Q: The target is a DRBM domain-containing protein from Methylobacterium: MIESEILAITDEVLTQYLAASGYEQAELRAGYNHADEPSLFVTAHFKPGSGVTGGAESNAAHAALRMALLAKGEERFPYLEFRYPGDEPLGNDDEDEWDEEENA

The starting nanobody, numbered sequentially along its chain, is: EVQLVESGGGVVQPGGSLRLSCVASRIIFSIINMAWYRQTPGNQRDWLATIFVSGSTYYADSVKGRFTVSRDNAKNTVYLQMNSLRPEDTALYYCRDRYNGYWGQGTLVTVSS

Predicted structure:
Amino acid sequence: MIESEILAITDEVLTQYLAASGYEQAELRAGYNHADEPSLFVTAHFKPGSGVTGGAESNAAHAALRMALLAKGEERFPYLEFRYPGDEPLGNDDEDEWDEEENA
Amino acid sequence: EVQLVESGGGVVQPGGSLRLSCVASRIIFSIINMAWYRQTPGNQRDWLATIFVSGSTYYADSVKGRFTVSRDNAKNTVYLQMNSLRPEDTALYYCRDRYNGYWGQGTLVTVSS
């Protein structure tokens, strides 16, 4: 699928699942994961003052996104990241990097 | 250069209706999700409604059932039909291109007795 179509679908799914939680905008980048598989990288941006999205809510949005893309024939796996403005504490800098090859 | 031009704002009594228009130029309108927002002084812009390329729509709870977003791709235009207007709907209303991120200049709606 072309990027504009993927982004339009992504924006629709994330709006349906996350608008009430403060979802504001999606960004999309095509690329490759650490296993060199073609992949989609989606950033969901949240408005200032939004609460942190819970794990169950984020899992539901992610599953819906995967299913919506598959239904349109897009087989690349969509990696989904949430971005909150302004008040990220310093604790993010040493333990959330999953690309350190935990699964080797 | 991309331009989004809102129109149709004005002064209306509570319970009244207005229809806003947003005309887009120099974009491929038919492949773009479009949205309406509003802003009151001292506050950030609030999302109201999105109309997707699919033709589906989604509304914020504050306006669901009262506002209807629609589009006419032949005219590069998105509309916001606002019914049952309340004083708290008084704001500057903006349209936005959800793919490229462009904003219009806004059109003022005042709901006042």
């Amino acid at each position: 699928m072309i990027e504009s179509e993927i982004l339009a679908i992504t924006d629709e799914v994330l709006t349906q699942y996350l608008a009430a939680s403060g979802y504001e905008q999606a960004e999309l980048r095509a690329g490759y994961n650490h296993a060199d598989e073609p992949s989609l990288f989606v950033t969901a941006h949240f408005k200032p003052g939004s609460g942190v999205t819970g794990g169950a809510e984020s899992n539901a949005a992610h599953a819906a996104l995967r299913m919506a893309l598959l239904a349109k024939g897009e087989e690349r796996f969509p990696y989904l990241e949430f971005r909150y403005p302004g008040d990220e504490p310093l604790g993010n800098d040493d333990e959330d990097e999953w690309d350190e090859e935990e699964n080797a | 250069e991309v331009q989004l031009v809102e129109s149709g704002g004005g002064v209306v009594q509570p319970g009244g209706s207005l229809r806003l228009s947003c005309v887009a130029s120099r974009i491929i309108f038919s492949i773009i999700n479009m949205a309406w927002y509003r802003q009151t002084p001292g506050n950030q812009r609030d999302w109201l409604a999105t109309i997707f390329v699919s033709g589906s729509t989604y509304y914020a709870d504050s306006v669901k059932g009262r506002f209807t977003v629609s589009r006419d791709n032949a005219k590069n235009t998105v509309y916001l039909q606002m019914n049952s207007l309340r004083p708290e709907d008084t704001a500057l209303y903006y349209c936005r291109d959800r793919y490229n991120g462009y904003w219009g200049q806004g059109t003022l709606v005042t709901v006042s007795s």

A: All structures and effects on binding here are computational predictions, not measurements.

Q: What does the first step, Ser54 to His in the binder's CDR2, do?

A: Ser54 hydrogen-bonds to the target's Glu12. The mutation is predicted to impair binding severely. No reliable bound arrangement emerges, perhaps because a bulky ring cannot reproduce the small hydroxyl's approach to the carboxylate.

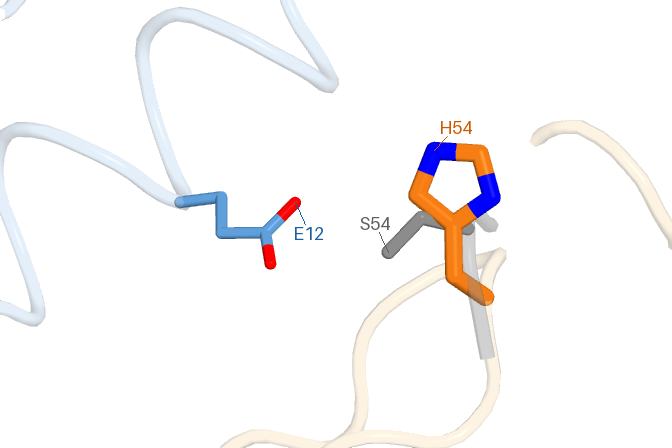
Ser54 to His beside target Glu12, with the old side chain gray, the new one orange and the target blue. Each close-up shows one of several predicted models, with close polar atoms joined by dashes; the description keeps to bonds found in a majority of the models.

Q: What about Tyr99 to Met in CDR3?

A: Tyr99 rests against Ser4 and Leu7 on a target helix. Methionine is expected to enhance affinity, giving the best design so far. It touches target Leu7, Ala8 and Asp11, although the binder's Trp47 and Tyr58 lose their packing against target Ala19 and Gln16, respectively. A flexible, nonpolar chain may follow this surface better than a rigid ring.

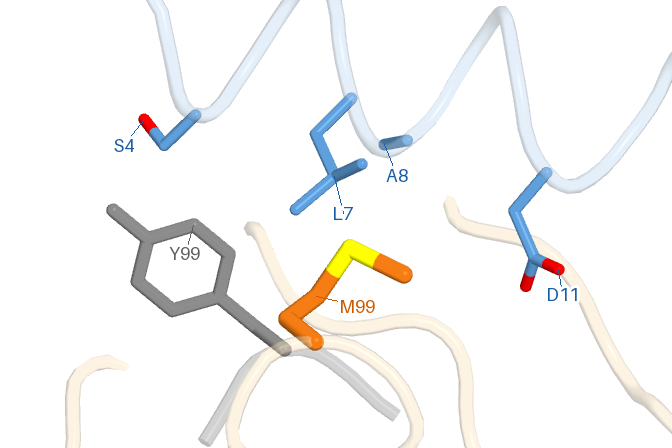
Tyr99 to Met among target Ser4, Leu7, Ala8 and Asp11.

Q: Building on that, what happens with Arg98 to Asn and Met99 to Arg?

A: In CDR3, Arg98 forms a salt bridge with target Asp11 and a hydrogen bond to the backbone of target Glu24, while Met99 lies along the helix. The pair is expected to reduce affinity sharply, and the binder's placement becomes uncertain. Moving the positive charge along by one position apparently cannot replace the original interactions.

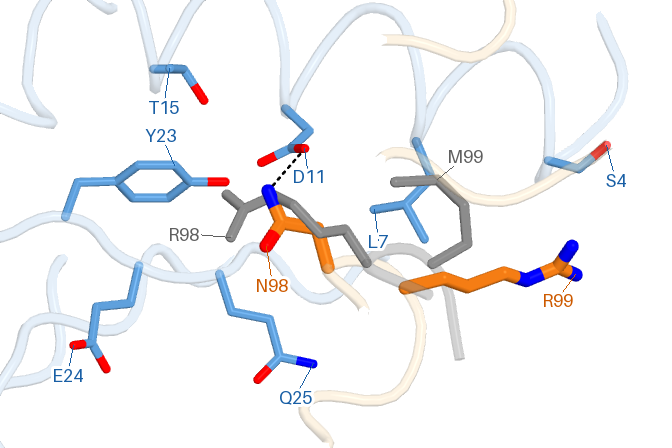
Arg98 to Asn and Met99 to Arg near target Leu7, Asp11 and Glu24.

Q: And Asn33 to His with Arg98 to Ala?

A: Asn33, in CDR1, sits against target Ala8 and hydrogen-bonds to its backbone and to target Asp11, the salt-bridge partner of Arg98. These mutations are predicted to impair binding badly, leaving no dependable model of the complex. Disturbing both partners of Asp11 is a plausible cause.

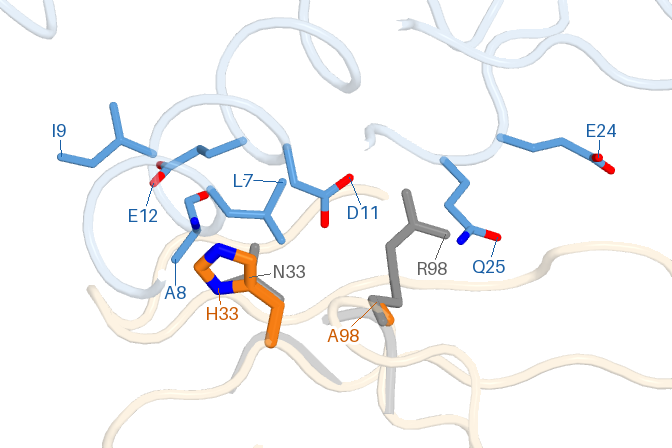
Asn33 to His and Arg98 to Ala, overlaid on the earlier pose near target Ala8, Asp11 and Glu24.

Q: How do Ser56 to Phe and Arg96 to Tyr fare?

A: In the best design so far, Ser56 of CDR2 hydrogen-bonds to target Glu12, and Arg96 of CDR3 to Gln25 on a target strand. This step is expected to reduce affinity greatly. Tyr96 still bonds to Gln25, while Phe56 leans on target Gln16. Losing the bond to Glu12 may be costly, as may removing a positive charge near an acidic surface.

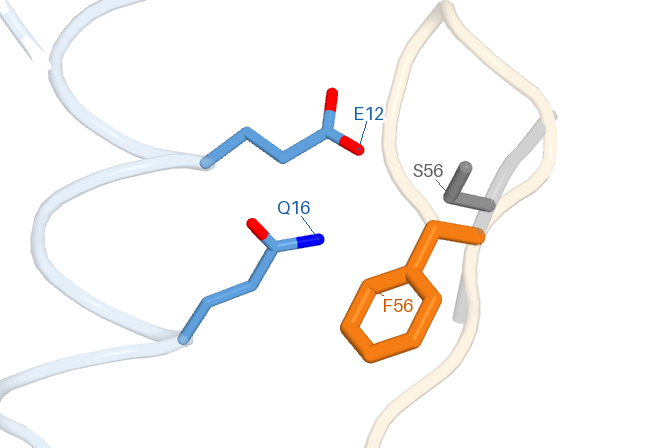
Ser56 to Phe with target Glu12 and Gln16.

Q: What about Ser56 to Ala with Tyr58 to Asn?

A: Ser56 bonds to target Glu12, and its CDR2 neighbor Tyr58 covers target Thr15 and Ala19. Together the mutations are predicted to impair binding strongly. The binder cannot be placed reliably, possibly because it gives up both a hydrogen-bonding group and a broad packing surface.

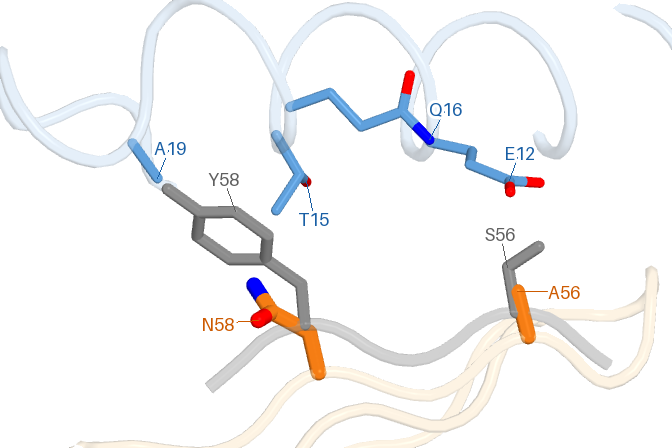
Ser56 to Ala and Tyr58 to Asn near target Glu12, Thr15, Gln16 and Ala19.

Q: What comes of Phe52 to Tyr with Arg98 to Glu?

A: Phe52, in CDR2, lies against target Glu12 and Thr15, while Arg98 holds target Asp11 and Glu24. The combination is expected to reduce affinity steeply. The binder docks differently: Tyr52 touches target Asn59 and hydrogen-bonds to His62 and the Ala63 backbone, and Glu98 meets target Phe77. Charge repulsion probably disfavors the original site.

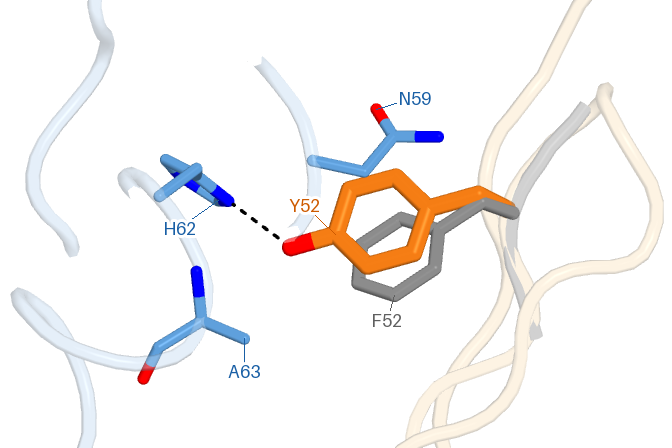
Phe52 to Tyr near target Asn59, His62 and Ala63, with the old binder overlaid on the new pose.

Q: And Ile28 to Asp in CDR1 with Thr57 to Ile in CDR2?

A: Neither original residue touches the target consistently. The pair is predicted to improve binding, and both join Met99 in the best design so far. The new residues make no steady contact either, but the binder shifts. Its Trp47 gains packing against target Thr15 and Ala19, Tyr58 trades target Ala19 for Gln16, and Met99 leaves target Asp11. The effect may be indirect; the contacts do not explain it or single out either mutation.

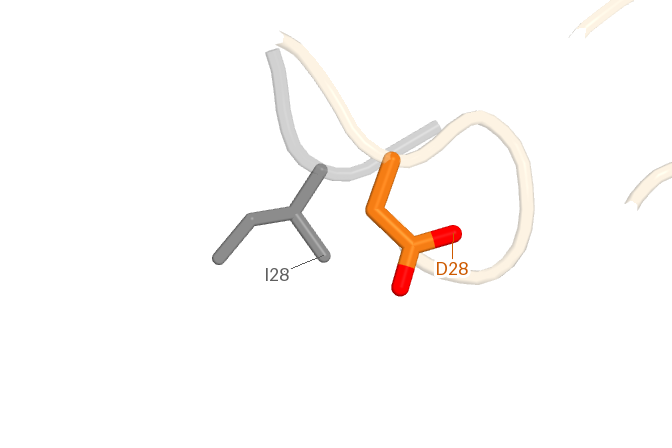
Ile28 to Asp, with the old binder overlaid on the new pose and no target residue close enough to draw.

Q: What does Phe52 to Leu do alone?

A: The ring now spans target Asp11, Glu12 and Thr15. Leucine is expected to reduce affinity markedly, with no convincing bound arrangement. Hydrophobicity alone seems insufficient here, and the helix may need the broad, flat face of phenylalanine.

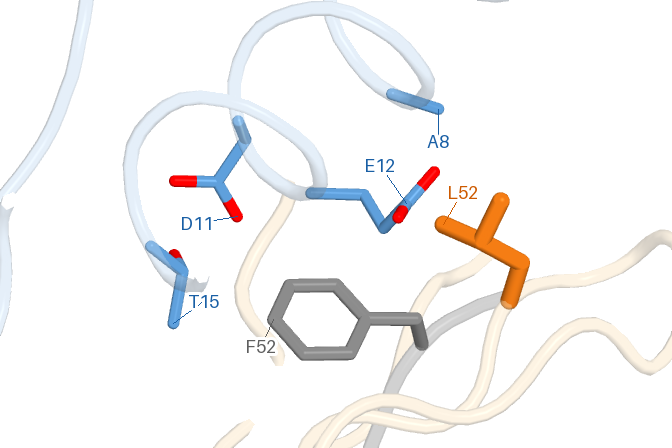
Phe52 to Leu beside target Ala8, Asp11, Glu12 and Thr15.

Q: And Phe52 to Leu together with Arg98 to Ala?

A: Phe52 covers that same patch. Arg98 lies against target Asp11 and Glu24, keeps its salt bridge, and hydrogen-bonds to target Thr15 and the Glu24 backbone. Replacing both is predicted to impair binding severely, and the docking is unresolved. Since leucine is already unfavorable alone, this says little about alanine's share.

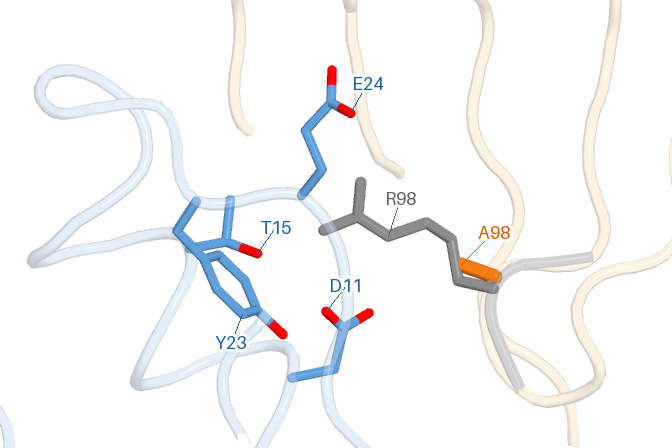
Arg98 to Ala, overlaid on the earlier pose near target Asp11, Thr15, Tyr23 and Glu24.

Q: How about Arg98 to Phe and Asn100 to Tyr in CDR3?

A: Arg98 links the target's helix and strand, whereas Asn100 has no lasting contact. This step is expected to reduce affinity greatly. No trustworthy complex results, plausibly because phenylalanine supplies bulk without arginine's charge or hydrogen bonds.

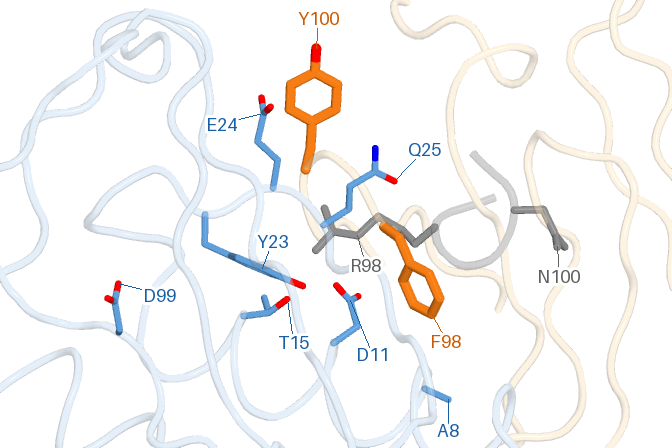
Arg98 to Phe and Asn100 to Tyr near target Asp11, Thr15, Glu24 and Gln25.

Q: What follows from Phe52 to Tyr with Tyr58 to Ala?

A: Phe52 rests on target Asp11, Glu12 and Thr15; Tyr58 touches target Thr15 and Gln16 and hydrogen-bonds to the latter. The pair is predicted to impair binding heavily, leaving the placement unclear. The added hydroxyl may fit poorly, alanine may be too short to reach the helix, or both.

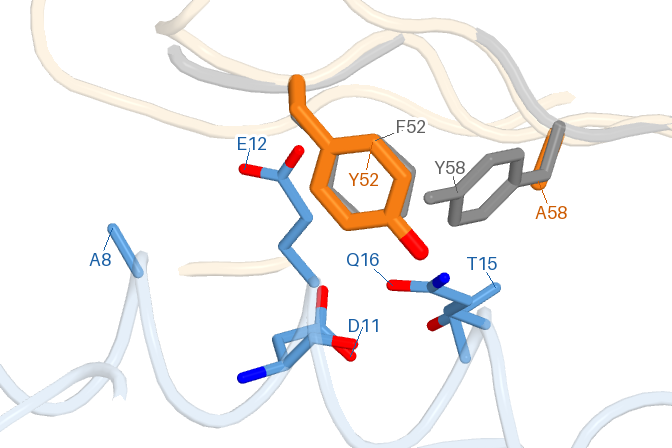
Phe52 to Tyr and Tyr58 to Ala, overlaid on the earlier pose near target Asp11, Glu12, Thr15 and Gln16.

Q: And Ser56 to Asn with Tyr58 to Leu?

A: Ser56 bonds to target Glu12, and Tyr58 meets target Thr15 and Gln16. These mutations are expected to enhance affinity, so both enter the best design so far. Asn56 keeps the Glu12 bond, and Leu58 keeps the packing without the hydrogen bond to Gln16. The binder's framework Asp46 also gains a salt bridge with target Lys47. Position 56 seems to need a hydrogen-bonding group and position 58 nonpolar bulk, though neither mutation can be credited alone.

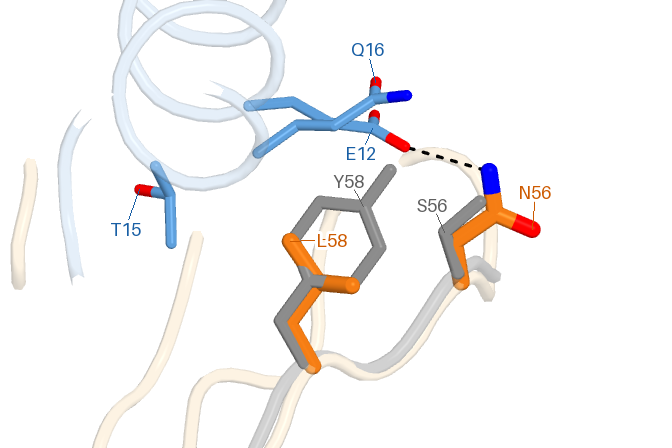
Ser56 to Asn and Tyr58 to Leu beside target Glu12, Thr15 and Gln16.

Q: What does Arg98 to Glu do by itself?

A: Arg98 still engages target Asp11, Thr15 and Glu24. Reversing its charge is predicted to impair binding drastically, with no credible docking. Glutamate would likely repel the two acidic residues, and it cannot donate arginine's hydrogen bonds.

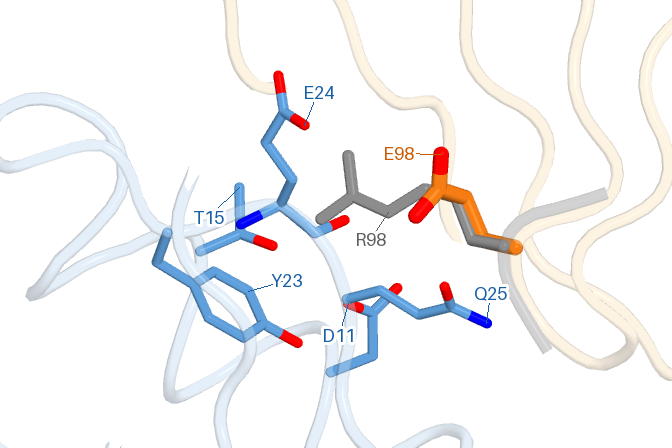
Arg98 to Glu, overlaid on the earlier pose near target Asp11, Thr15 and Glu24.

Q: How does Phe52 to Leu fare with Asn56 and Leu58 present?

A: Here Phe52 contacts target Glu12 and Thr15. Once again, leucine is expected to reduce affinity sharply, and the binder has no well-defined position. The apparent need for the ring survives the nearby mutations.

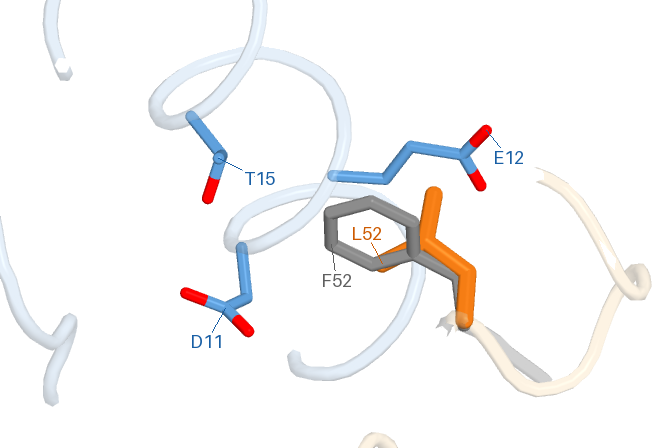
Phe52 to Leu, overlaid on the earlier pose near target Asp11, Glu12 and Thr15.

Q: What about Leu58 to Asp with Arg98 to Ile?

A: Leu58 sits against target Thr15 and Gln16, and Arg98 ties together target Asp11, Thr15 and Glu24. This step is predicted to impair binding severely. New contacts cannot be assigned, but adding an acid while removing a positive charge probably suits this acidic site poorly.

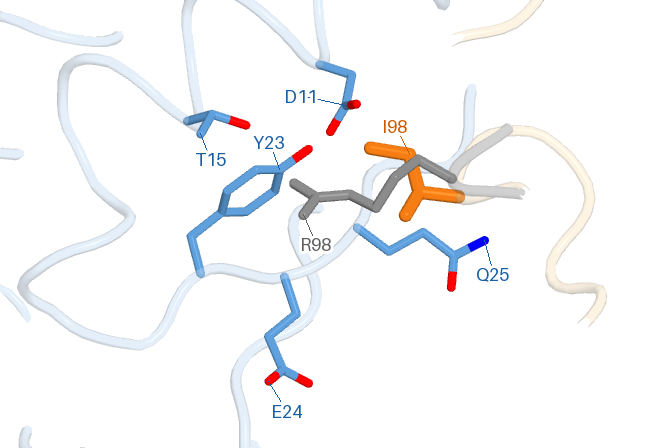
Arg98 to Ile, overlaid on the earlier pose near target Asp11, Thr15 and Glu24.

Q: And Ser54 to Leu with Asn100 to Arg?

A: Ser54 bonds to target Glu12, while Asn100 only grazes target Gln25. The pair is expected to reduce affinity greatly. Leu54 settles against target Ile9 and Glu12, bonding to the latter through its own backbone, and Arg100 brushes target Ser4. The binder shifts, so that its Ile31 reaches target Glu5 and its Val53 reaches Ile9 and Glu12. Meanwhile, framework Gln44 and Asp46 lose their hold on target Pro48 and Lys47. The added helix contacts apparently do not make up for releasing that loop.

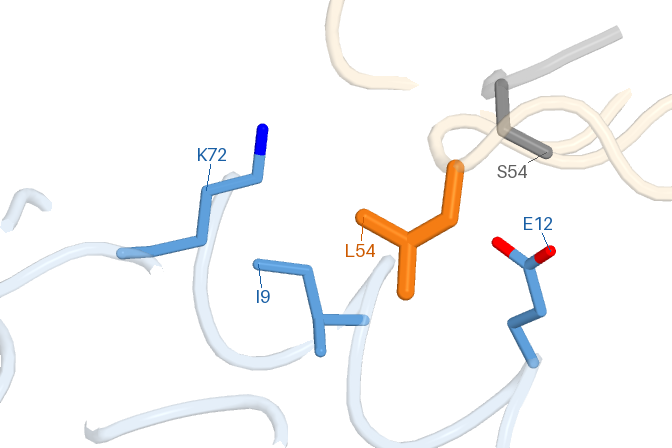
Ser54 to Leu with target Ile9, Glu12 and Lys72.

Q: What happens with Ser54 to Arg and Gly101 to Ala?

A: Ser54 has its bond to target Glu12, and Gly101 in CDR3 makes only faint contact with target Gln25. These mutations are predicted to impair binding strongly, and no clear arrangement emerges. Arginine could in principle pair with glutamate, but may be too large here, like histidine and leucine. Alanine could also restrict the CDR3 backbone.

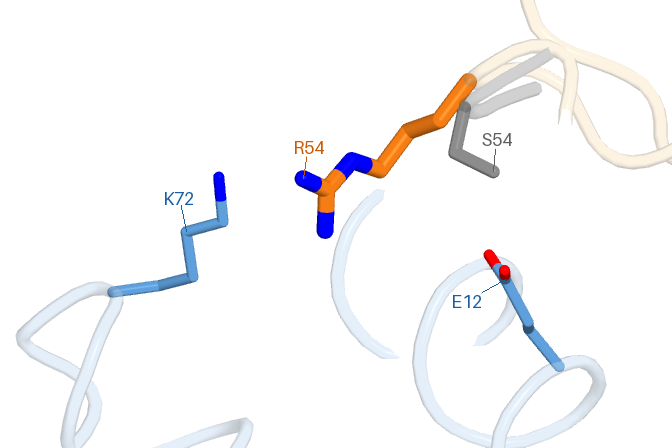
Ser54 to Arg, overlaid on the earlier pose near target Glu12 and Lys72.

Q: And Phe52 to Asn with Leu58 to Lys?

A: Both original residues touch target Thr15, with Phe52 also against target Glu12 and Leu58 against target Gln16. The step is expected to reduce affinity steeply, leaving the complex uncertain. Polar replacements probably undo the nonpolar packing around Thr15.

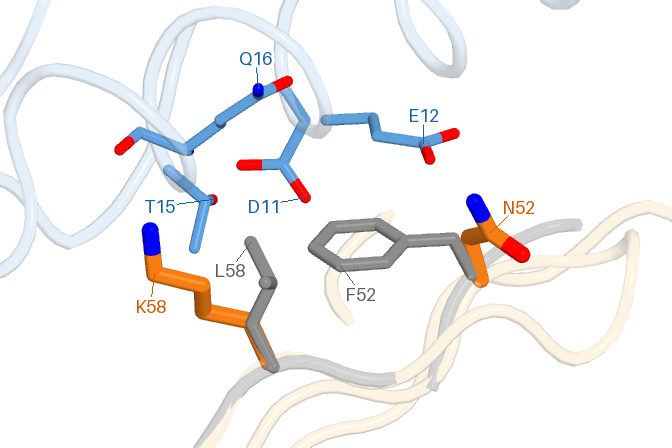
Phe52 to Asn and Leu58 to Lys, overlaid on the earlier pose near target Asp11, Glu12, Thr15 and Gln16.

Q: Which design is best overall?

A: It carries Ile28 to Asp, Ser56 to Asn, Thr57 to Ile, Tyr58 to Leu and Tyr99 to Met. Together they are predicted to improve binding greatly over the start, with a confidently modelled interface. Its sequence is: EVQLVESGGGVVQPGGSLRLSCVASRIDFSIINMAWYRQTPGNQRDWLATIFVSGNILYADSVKGRFTVSRDNAKNTVYLQMNSLRPEDTALYYCRDRMNGYWGQGTLVTVSS

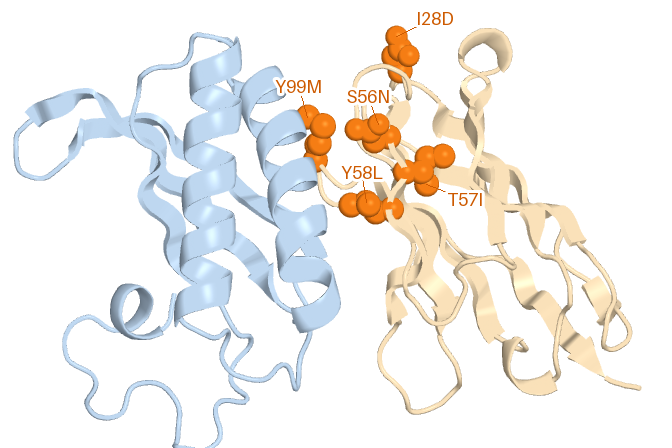
The final complex, with the target pale blue, the binder pale orange and side chains that differ from the start as orange spheres.

Q: What does this target want from a binder?

A: The predictions favor hydrogen-bond donors facing the acidic residues of its helix, with nonpolar packing alongside. On the polar side, binder Arg98 links target Asp11 and Thr15 to the Glu24 backbone, Asn33 holds target Ala8 and Asp11, and a small Ser54 joins Asn56 at target Glu12.

For packing, they favor phenylalanine at binder position 52 over target Glu12 and Thr15, leucine at 58 against target Thr15 and Gln16, and a flexible methionine at 99 against target Ser4, Leu7 and Ala8. Binder Trp47 and Val53 extend the helix contact, Arg96 reaches target Gln25, and Gln44 and Asp46 engage the target's Lys47–Pro48 loop. Residues without steady contacts, such as binder Asp28 and Ile57 taken together, can help too.

The clearest things to avoid, each seen in isolation, are histidine at 54, leucine at 52 and glutamate at 98. With less certainty, paired mutations also argue against other replacements of Phe52 or Arg98, other bulky residues at 54, loss of hydrogen bonding at 56, and tiny, strongly polar or charged side chains at 58.